A glutamate on a beta strand, its charge set beside a patch of hydrophobic side chains, was the landmark of our site. It belonged to the target, a DUF1795 domain-containing protein from Hyphomicrobiales. Every structure and binding effect here was computed, and none was measured.

Here was the target: MRWISTCVFLTMMGGAAFADDFQSSYIKFSLPSGWTCNIEHTEFVCDPPHLADQPRSAIMILAAKIAGPDDTLTAYVEHLNAVAKAKGPGAMIQAPKYSLINGVNWVDCTIEGSEVKNYKTRYLAVAKNGIAILYTFSAHKDYFDKLAGSAVLAVNTLQTLDDWKK

And here was the starting binder, a nanobody of 121 residues: QLQLVESGGGLVQPGGSLRLSCAASGFSFGIKAMAWVRQPHGKGLEYIATISADGGDTWYSDSVKGRFTISRDNAKNTLYLQMNSLKPEDTAMYYCARLSIFFPHGEIDYKGQGTQVTVSS

Predicted structure:
């Protein structure tokens, strides 16, 4: 482990300063190097690296708050089904399901056109430890699959914090 | 610094028109759903119109539907409310609001200082 960790650190330090860390009072998480994030009030707004062949922007938003009475997995599922229904046939790319990510079951749903016309948006939502957490990744439908995998690192590395209780 | 600055309010006769503007700064305006909300004196906030990030979807309360139009210009980071056929009951402080991504309801996560609209003869 020690020698493997050292080699991995050296390799990853060349490109793994590739993972930048982000933190608020509620959560911390990492994204691959080249991603940028700004806190906009209570939301992390994060952009993937610019690619020359990608003329349209993609956005990851990750937010956390103290969970209120409507922050339930059932309510999340009901809302996402309603959003897709309002957008019409073909908007539901992936119906709400539970996905196990880093030991937590998230409501997981993908809808076309819910946030931006001709974009796909993946929603990952959970309420745990008194905190509601929402992840969205939006990209133009032609580029969504190329970028969505790297964005999910934020959820895969996410940890809740206790600083908001102080 | 996140800011929402409303303008365009004032005193107007019944049946008149006003156009409100909201200048947004300090956040990615083009990816956020926005709202106009109002507060009549001594009453709670009322959501009157919402607009999606790209402007493609709008909602209006029954009290203003057909008279008010919400719009946005993402190149100028500006939200608008065109108010026609104004009535005395439209008298209120009008606020530009940024909506949280959290659901099942669009909570206001930031609200400007407001602009007063007064409709009286």
């Amino acid at each position: 482990m020690r020698w493997i960790s050292t080699c991995v650190f050296l390799t990853m330090m060349g490109g793994a300063a590739f993972a930048d860390d982000f933190q608020s009072s509620y959560i911390k998480f990492s994204l691959p190097s080249g991603w940028t994030c700004n806190i906009e009030h209570t939301e992390f707004v994060c952009d993937p690296p610019h690619l020359a062949d990608q003329p349209r922007s993609a956005i990851m938003i990750l937010a956390a708050k103290i969970a209120g009475p409507d922050d339930t997995l059932t309510a999340y599922v009901e809302h996402l089904n309603a959003v897709a229904k309002a957008k019409g046939p073909g908007a539901m790319i992936q119906a709400p399901k539970y996905s196990l990510i880093n030991g937590v079951n998230w409501v997981d749903c993908t809808i076309e056109g819910s946030e931006v016309k001709n974009y796909k948006t993946r929603y990952l939502a959970v309420a745990k430890n008194g905190i509601a957490i929402l992840y969205t990744f939006s990209a133009h439908k032609d580029y969504f699959d190329k970028l969505a995998g790297s964005a999910v690192l934020a959820v895969n590395t996410l940890q809740t914090l206790d600083d908001w209780k102080k | 610094q996140l800011q929402l600055v409303e303008s365009g309010g004032g005193l107007v006769q019944p049946g008149g028109s006003l156009r409100l503007s909201c200048a947004a700064s300090g956040f990615s305006f083009g990816i956020k759903a926005m709202a106009w909300v109002r507060q009549p004196h001594g009453k709670g906030l009322e959501y009157i119109a919402t607009i999606s990030a790209d402007g493609g979807d709008t909602w209006y309360s029954d009290s203003v539907k057909g008279r008010f139009t919400i719009s946005r210009d993402n190149a100028k980071n500006t939200l608008y409310l065109q108010m026609n056929s104004l009535k005395p009951e439209d008298t209120a402080m009008y606020y530009c609001a940024r909506l949280s991504i959290f659901f099942p309801h669009g909570e206001i996560d930031y609200k400007g200082q407001g602009t007063q609209v007064t409709v009286s003869s």

Numbering ran sequentially along each chain, without an antibody scheme. Each mutant was built on the best design so far, the template, and compared with it.

The binder with I31R was a weaker predicted hit than the template. This isoleucine, in the first binding loop, CDR1, had rested against target V45 and I59. The mutant could not be placed reliably, but a charged group plausibly suited those hydrophobic neighbours poorly.

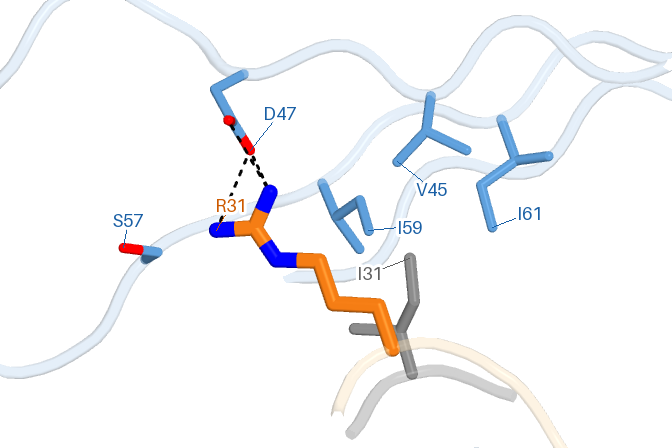
I31R is shown with the old side chain gray, the new one orange, and target residues including V45, I59 and I61 blue. Each close-up shows one of several predicted models, with close polar atoms joined by dashes; the text goes by what most predictions agree on, which may be fewer bonds.

With K32Y next door, the complex was predicted to be less stable. The lysine had formed a salt bridge with our landmark, target E43. No dependable pose emerged, though losing the positive charge was a likely cause.

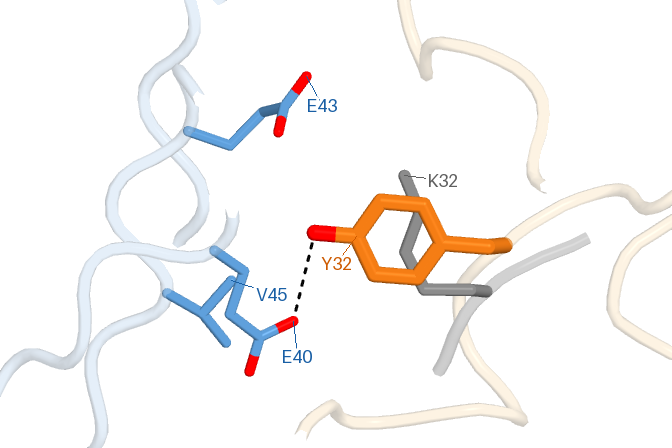
K32Y appears with target E40, E43 and V45.

As for P104G, in CDR3, the binder ended up with worse predicted binding. The proline's backbone had hydrogen-bonded to H79 on a target helix. Glycine could offer the same carbonyl, so the cost may have been a floppier loop, although its pose remained uncertain.

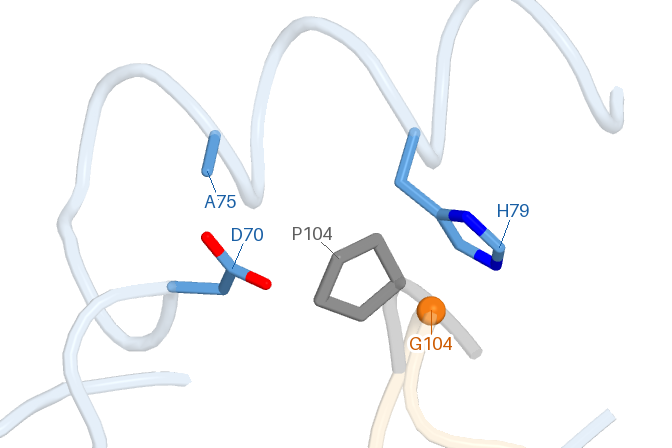
P104G appears with target D70, A75 and H79.

Against the target, the D54L form was predicted to perform worse than the template. This CDR2 aspartate had hydrogen-bonded to the backbone of target K117. A leucine side chain could not do that, which offered an explanation even without a trustworthy structure.

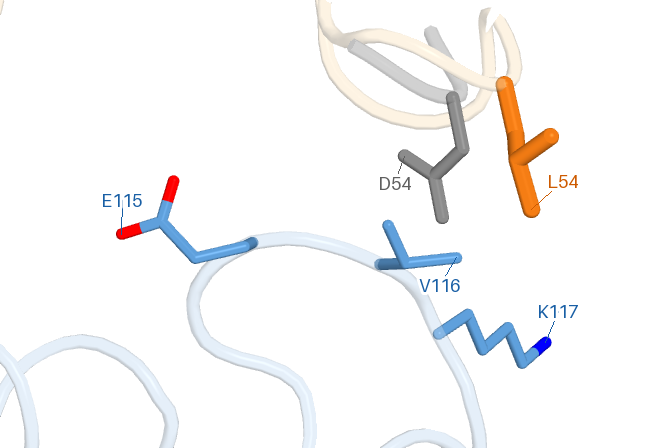
D54L is shown beside target E115, V116 and K117.

The binder with D109A was computed to be a comparable hit, and the template stayed unchanged. Late in CDR3, alanine kept the backbone hydrogen bond to target H41, giving up the packing against it but removing a negative charge near target E43. Those effects may have cancelled. Elsewhere, binder S100 and F103 reached target E43 and Y123 respectively, while binder L2 left H41.

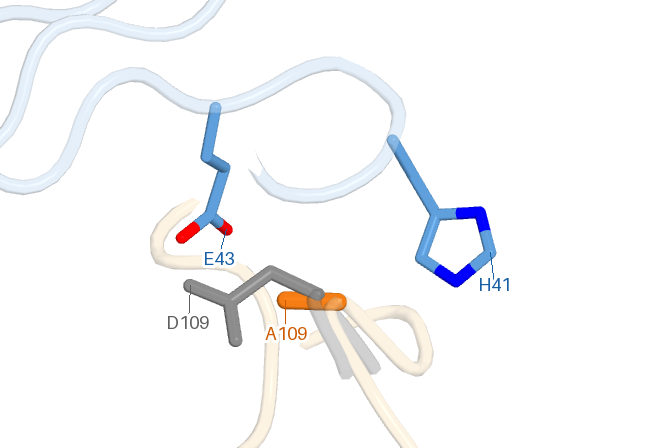
D109A appears with target H41 and E43, the old binder laid onto the new pose.

Once the binder acquired I31S, the modelled complex was far less stable. Its geometry was unresolved, but a small, polar serine probably could not cover target V45 and I59 as isoleucine had.

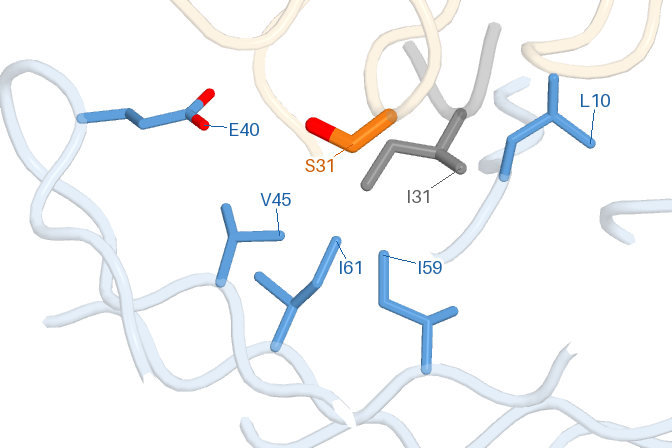
I31S is shown with target residues including V45, I59 and I61.

As for D54G, the binder was expected to bind worse. Glycine removed the side chain that had reached the backbone of target K117, and no clear pose resulted. Since it added no bulk, crowding alone seemed an unlikely explanation for the losses at this position.

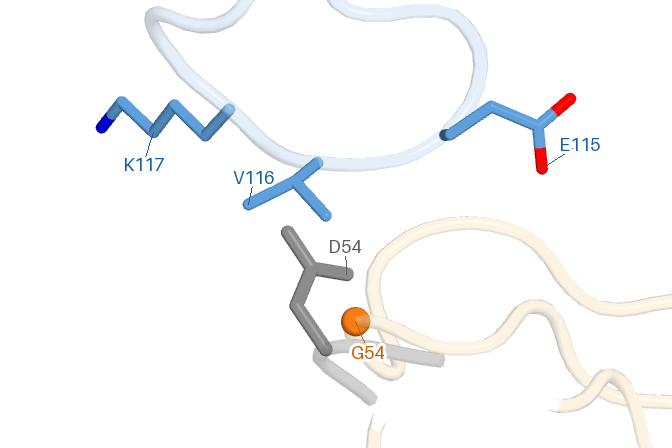
D54G appears with target E115, V116 and K117.

The form carrying F27Y and D57N performed worse than the template in the prediction. Binder F27, in CDR1, had leaned on target E40, while D57, in CDR2, had paired with target K87. One edit added a hydroxyl and the other removed a charge. The mutant's placement was doubtful, and neither edit could be blamed alone.

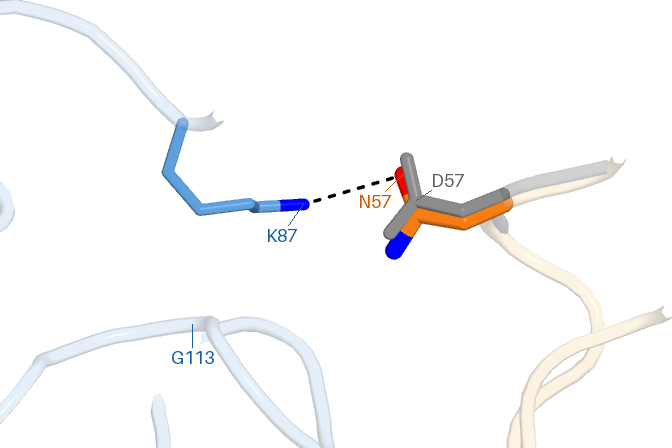
D57N is shown with target K87 and G113.

The binder with D54H was a weaker computed hit, with no settled pose. Even a ring capable of hydrogen bonding did not substitute for aspartate, suggesting that the backbone of target K117 preferred a short, charged acceptor.

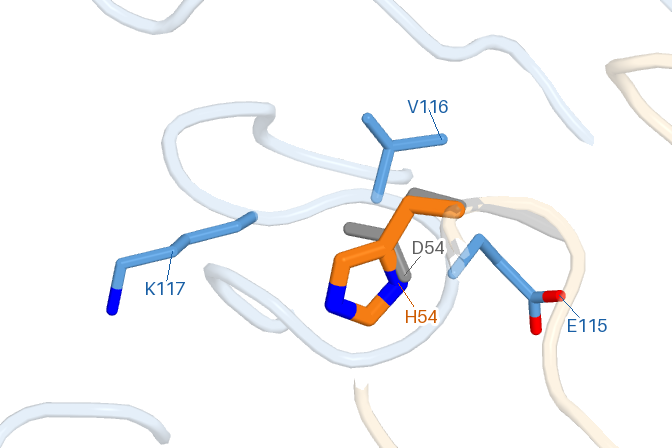
D54H appears with target E115, V116 and K117, the mutant laid onto the template's pose.

With D57A and P104R together, the complex was predicted to be far less stable. Alanine removed the charge that had paired with target K87, and arginine put a long, flexible cation where proline had met target H79. Either could have mattered, and no reliable structure helped to separate them.

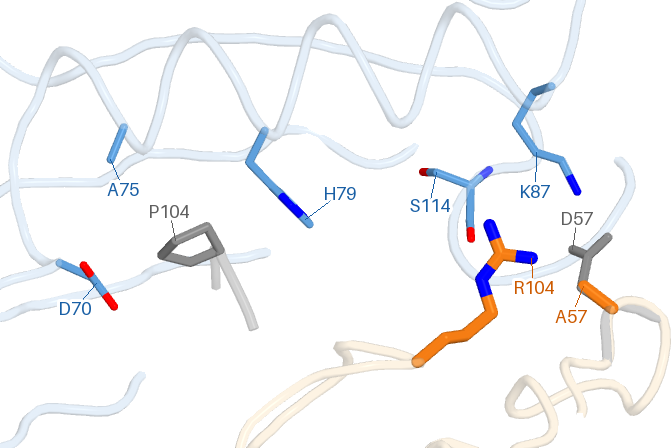
P104R and D57A, laid onto the template's pose, appear with target D70, A75, H79, K87 and S114.

As for K32R, the binder ended up with better predicted binding and became the template. Arginine kept the salt bridge to target E43, perhaps with a more suitable reach and a broader charged group. Binder H105 also settled against target H79, although binder R98 lost its polar links to target E40, and binder I101 its backbone bond to E43. The contacts alone did not explain the gain.

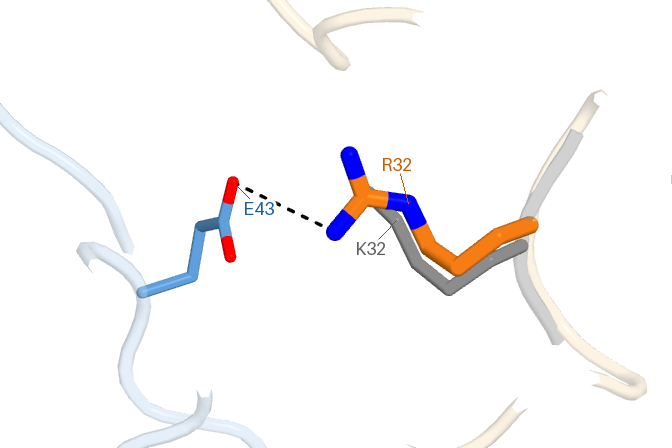
K32R is shown beside target E43.

Against the target, the F103Y form was modelled as performing worse than this new template. The CDR3 phenylalanine had nestled among target Y76, H79, L80, Y123 and L134. Tyrosine kept H79 and Y123 and hydrogen-bonded to target E115, apparently a poor exchange for hydrophobic burial. Binder E107 gained a salt bridge to target K65, while binder D54 lost its packing against target V116.

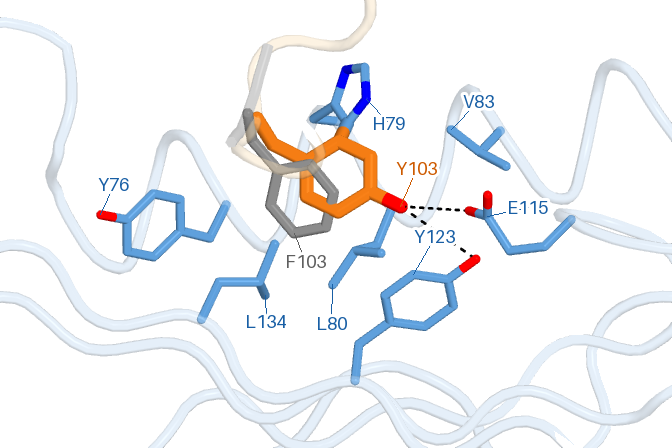
F103Y appears among target residues including Y76, H79, L80, E115, Y123 and L134.

The binder with F102D was a far weaker predicted hit. This neighbouring ring had lain across two target strands, touching A63, A64, K65, A132, I133 and L134. The mutant found no convincing pose, and I would infer that it both lost the packing and brought a charge to a largely nonpolar surface.

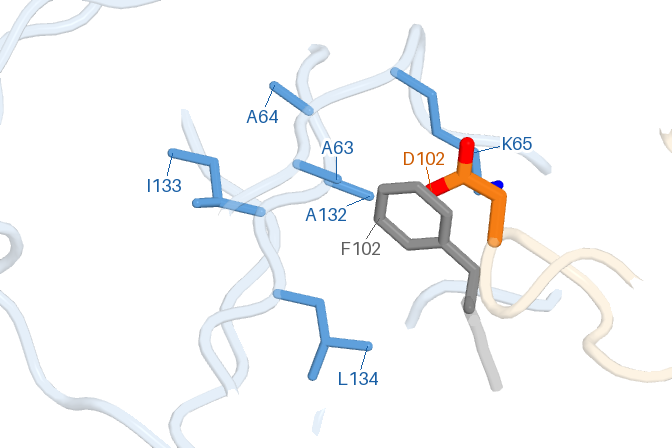
F102D, laid onto the template's pose, appears with target A63 to K65 and A132 to L134.

Once the binder acquired G106V, the computed complex was more stable, and the edit joined K32R in the template. Neither residue made steady contact with the target, so valine may have acted by restricting the shape of CDR3. Binder P104 now touched target D70 and A75, binder R98 regained its bond to the backbone of target E40, and binder H105 left target H79.

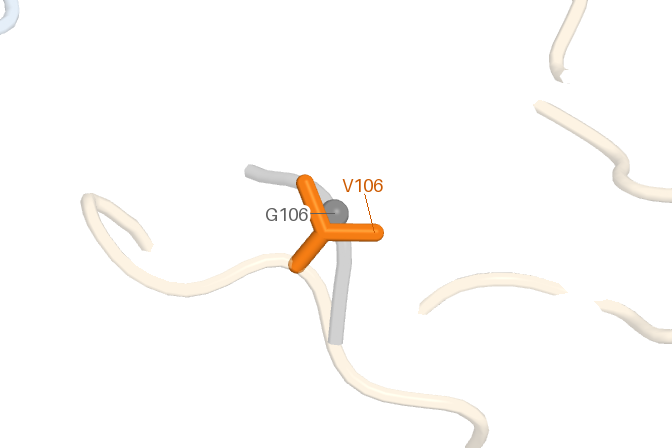
G106V is shown with no target residue close enough to be drawn.

As for F103M, the binder was predicted to bind worse. Methionine still met target Y76, H79 and L80 but missed Y123 and L134, and binder P104 slipped off target A75. Taken with the tyrosine mutant, this suggested a pocket suited to a broad ring without a polar tip.

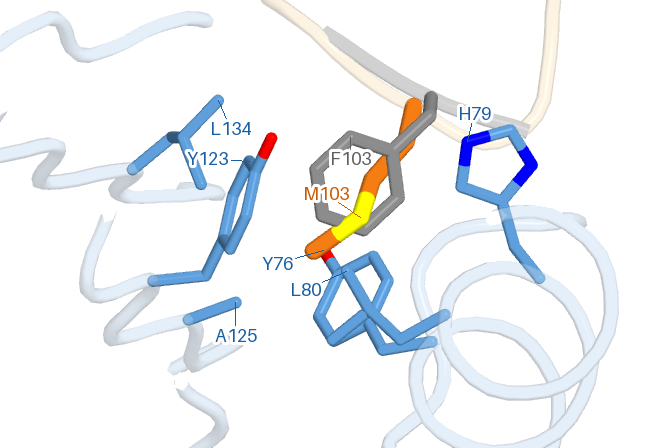
F103M appears among target Y76, H79, L80, Y123, A125 and L134.

The form with F27H and D109S was predicted to outperform the template, and both edits were carried forward. Histidine traded packing on target E40 for packing and a hydrogen bond with target D47. Serine kept the backbone bond to target H41, shedding both the packing there and the like charge near target E43. Binder R32 also touched target I61. Neither edit was tried alone, so the credit could not be divided.

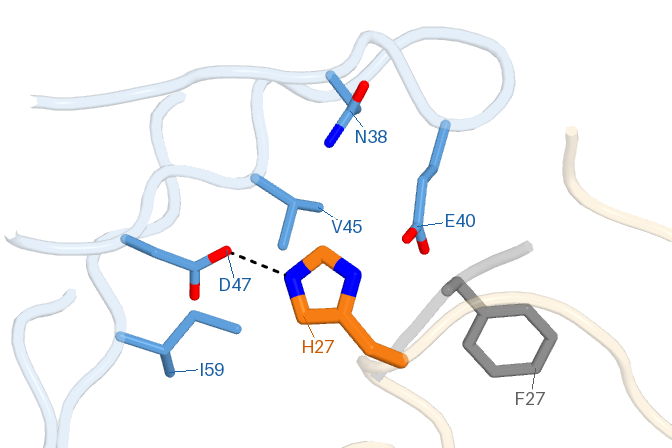
F27H appears with target residues including E40 and D47, the old binder laid onto the new pose.

The binder with I31F and S109D was a stronger predicted hit and became the template. Where isoleucine had touched target I59 and V116, the larger ring also reached S57, Y119 and S138. The restored aspartate kept the backbone bond to target H41 and added a hydrogen bond to T42, though its charge again lay near E43. Binder H27 gained a backbone bond to target E40, binder S28 met target V45, and binder R32 left target I61. Fuller packing was a plausible contributor, but the two edits came together.

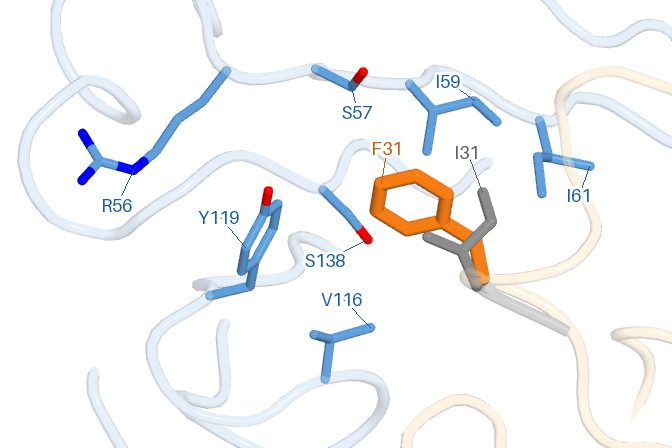
I31F appears among target residues including S57, I59, V116, Y119 and S138.

That mutant was the best of the series. It carried F27H, I31F, K32R and G106V, had a confidently modelled interface, and ranked far above the start in predicted binding.

Its sequence was: QLQLVESGGGLVQPGGSLRLSCAASGHSFGFRAMAWVRQPHGKGLEYIATISADGGDTWYSDSVKGRFTISRDNAKNTLYLQMNSLKPEDTAMYYCARLSIFFPHVEIDYKGQGTQVTVSS

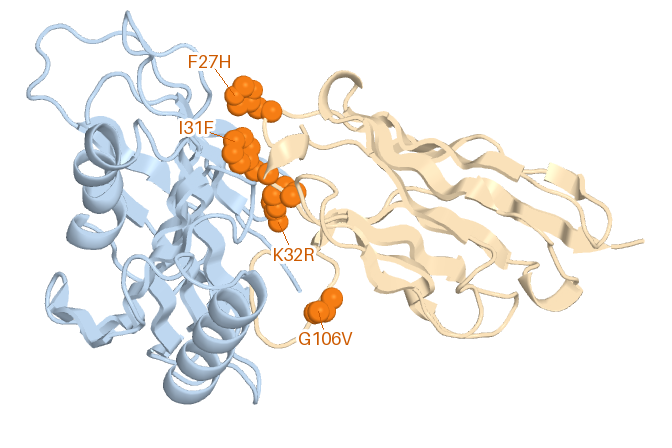
The whole final complex is shown with the target pale blue, the binder pale orange, and side chains that differ from the start as orange spheres.

So what did this target want from a binder? The predictions favored phenylalanine at binder position 102, across the target strands, and at 103, in the pocket by the helix. They favored a large hydrophobic side chain at 31, arginine at 32 facing target E43, and aspartate at 54 for the backbone of target K117. Proline at binder position 104 and valine at 106 were preferred to glycine, possibly for loop shape.

Binder H27 facing target D47, and binder D57 facing target K87, had support only from paired edits. Binder position 109 seemed tolerant, keeping its backbone bond with every side chain tried. What the predictions advised against was a small polar or charged residue at 31, a charge in place of the ring at 102, a hydroxyl or flexible chain at 103, and giving up the charged side chains at 32 and 54.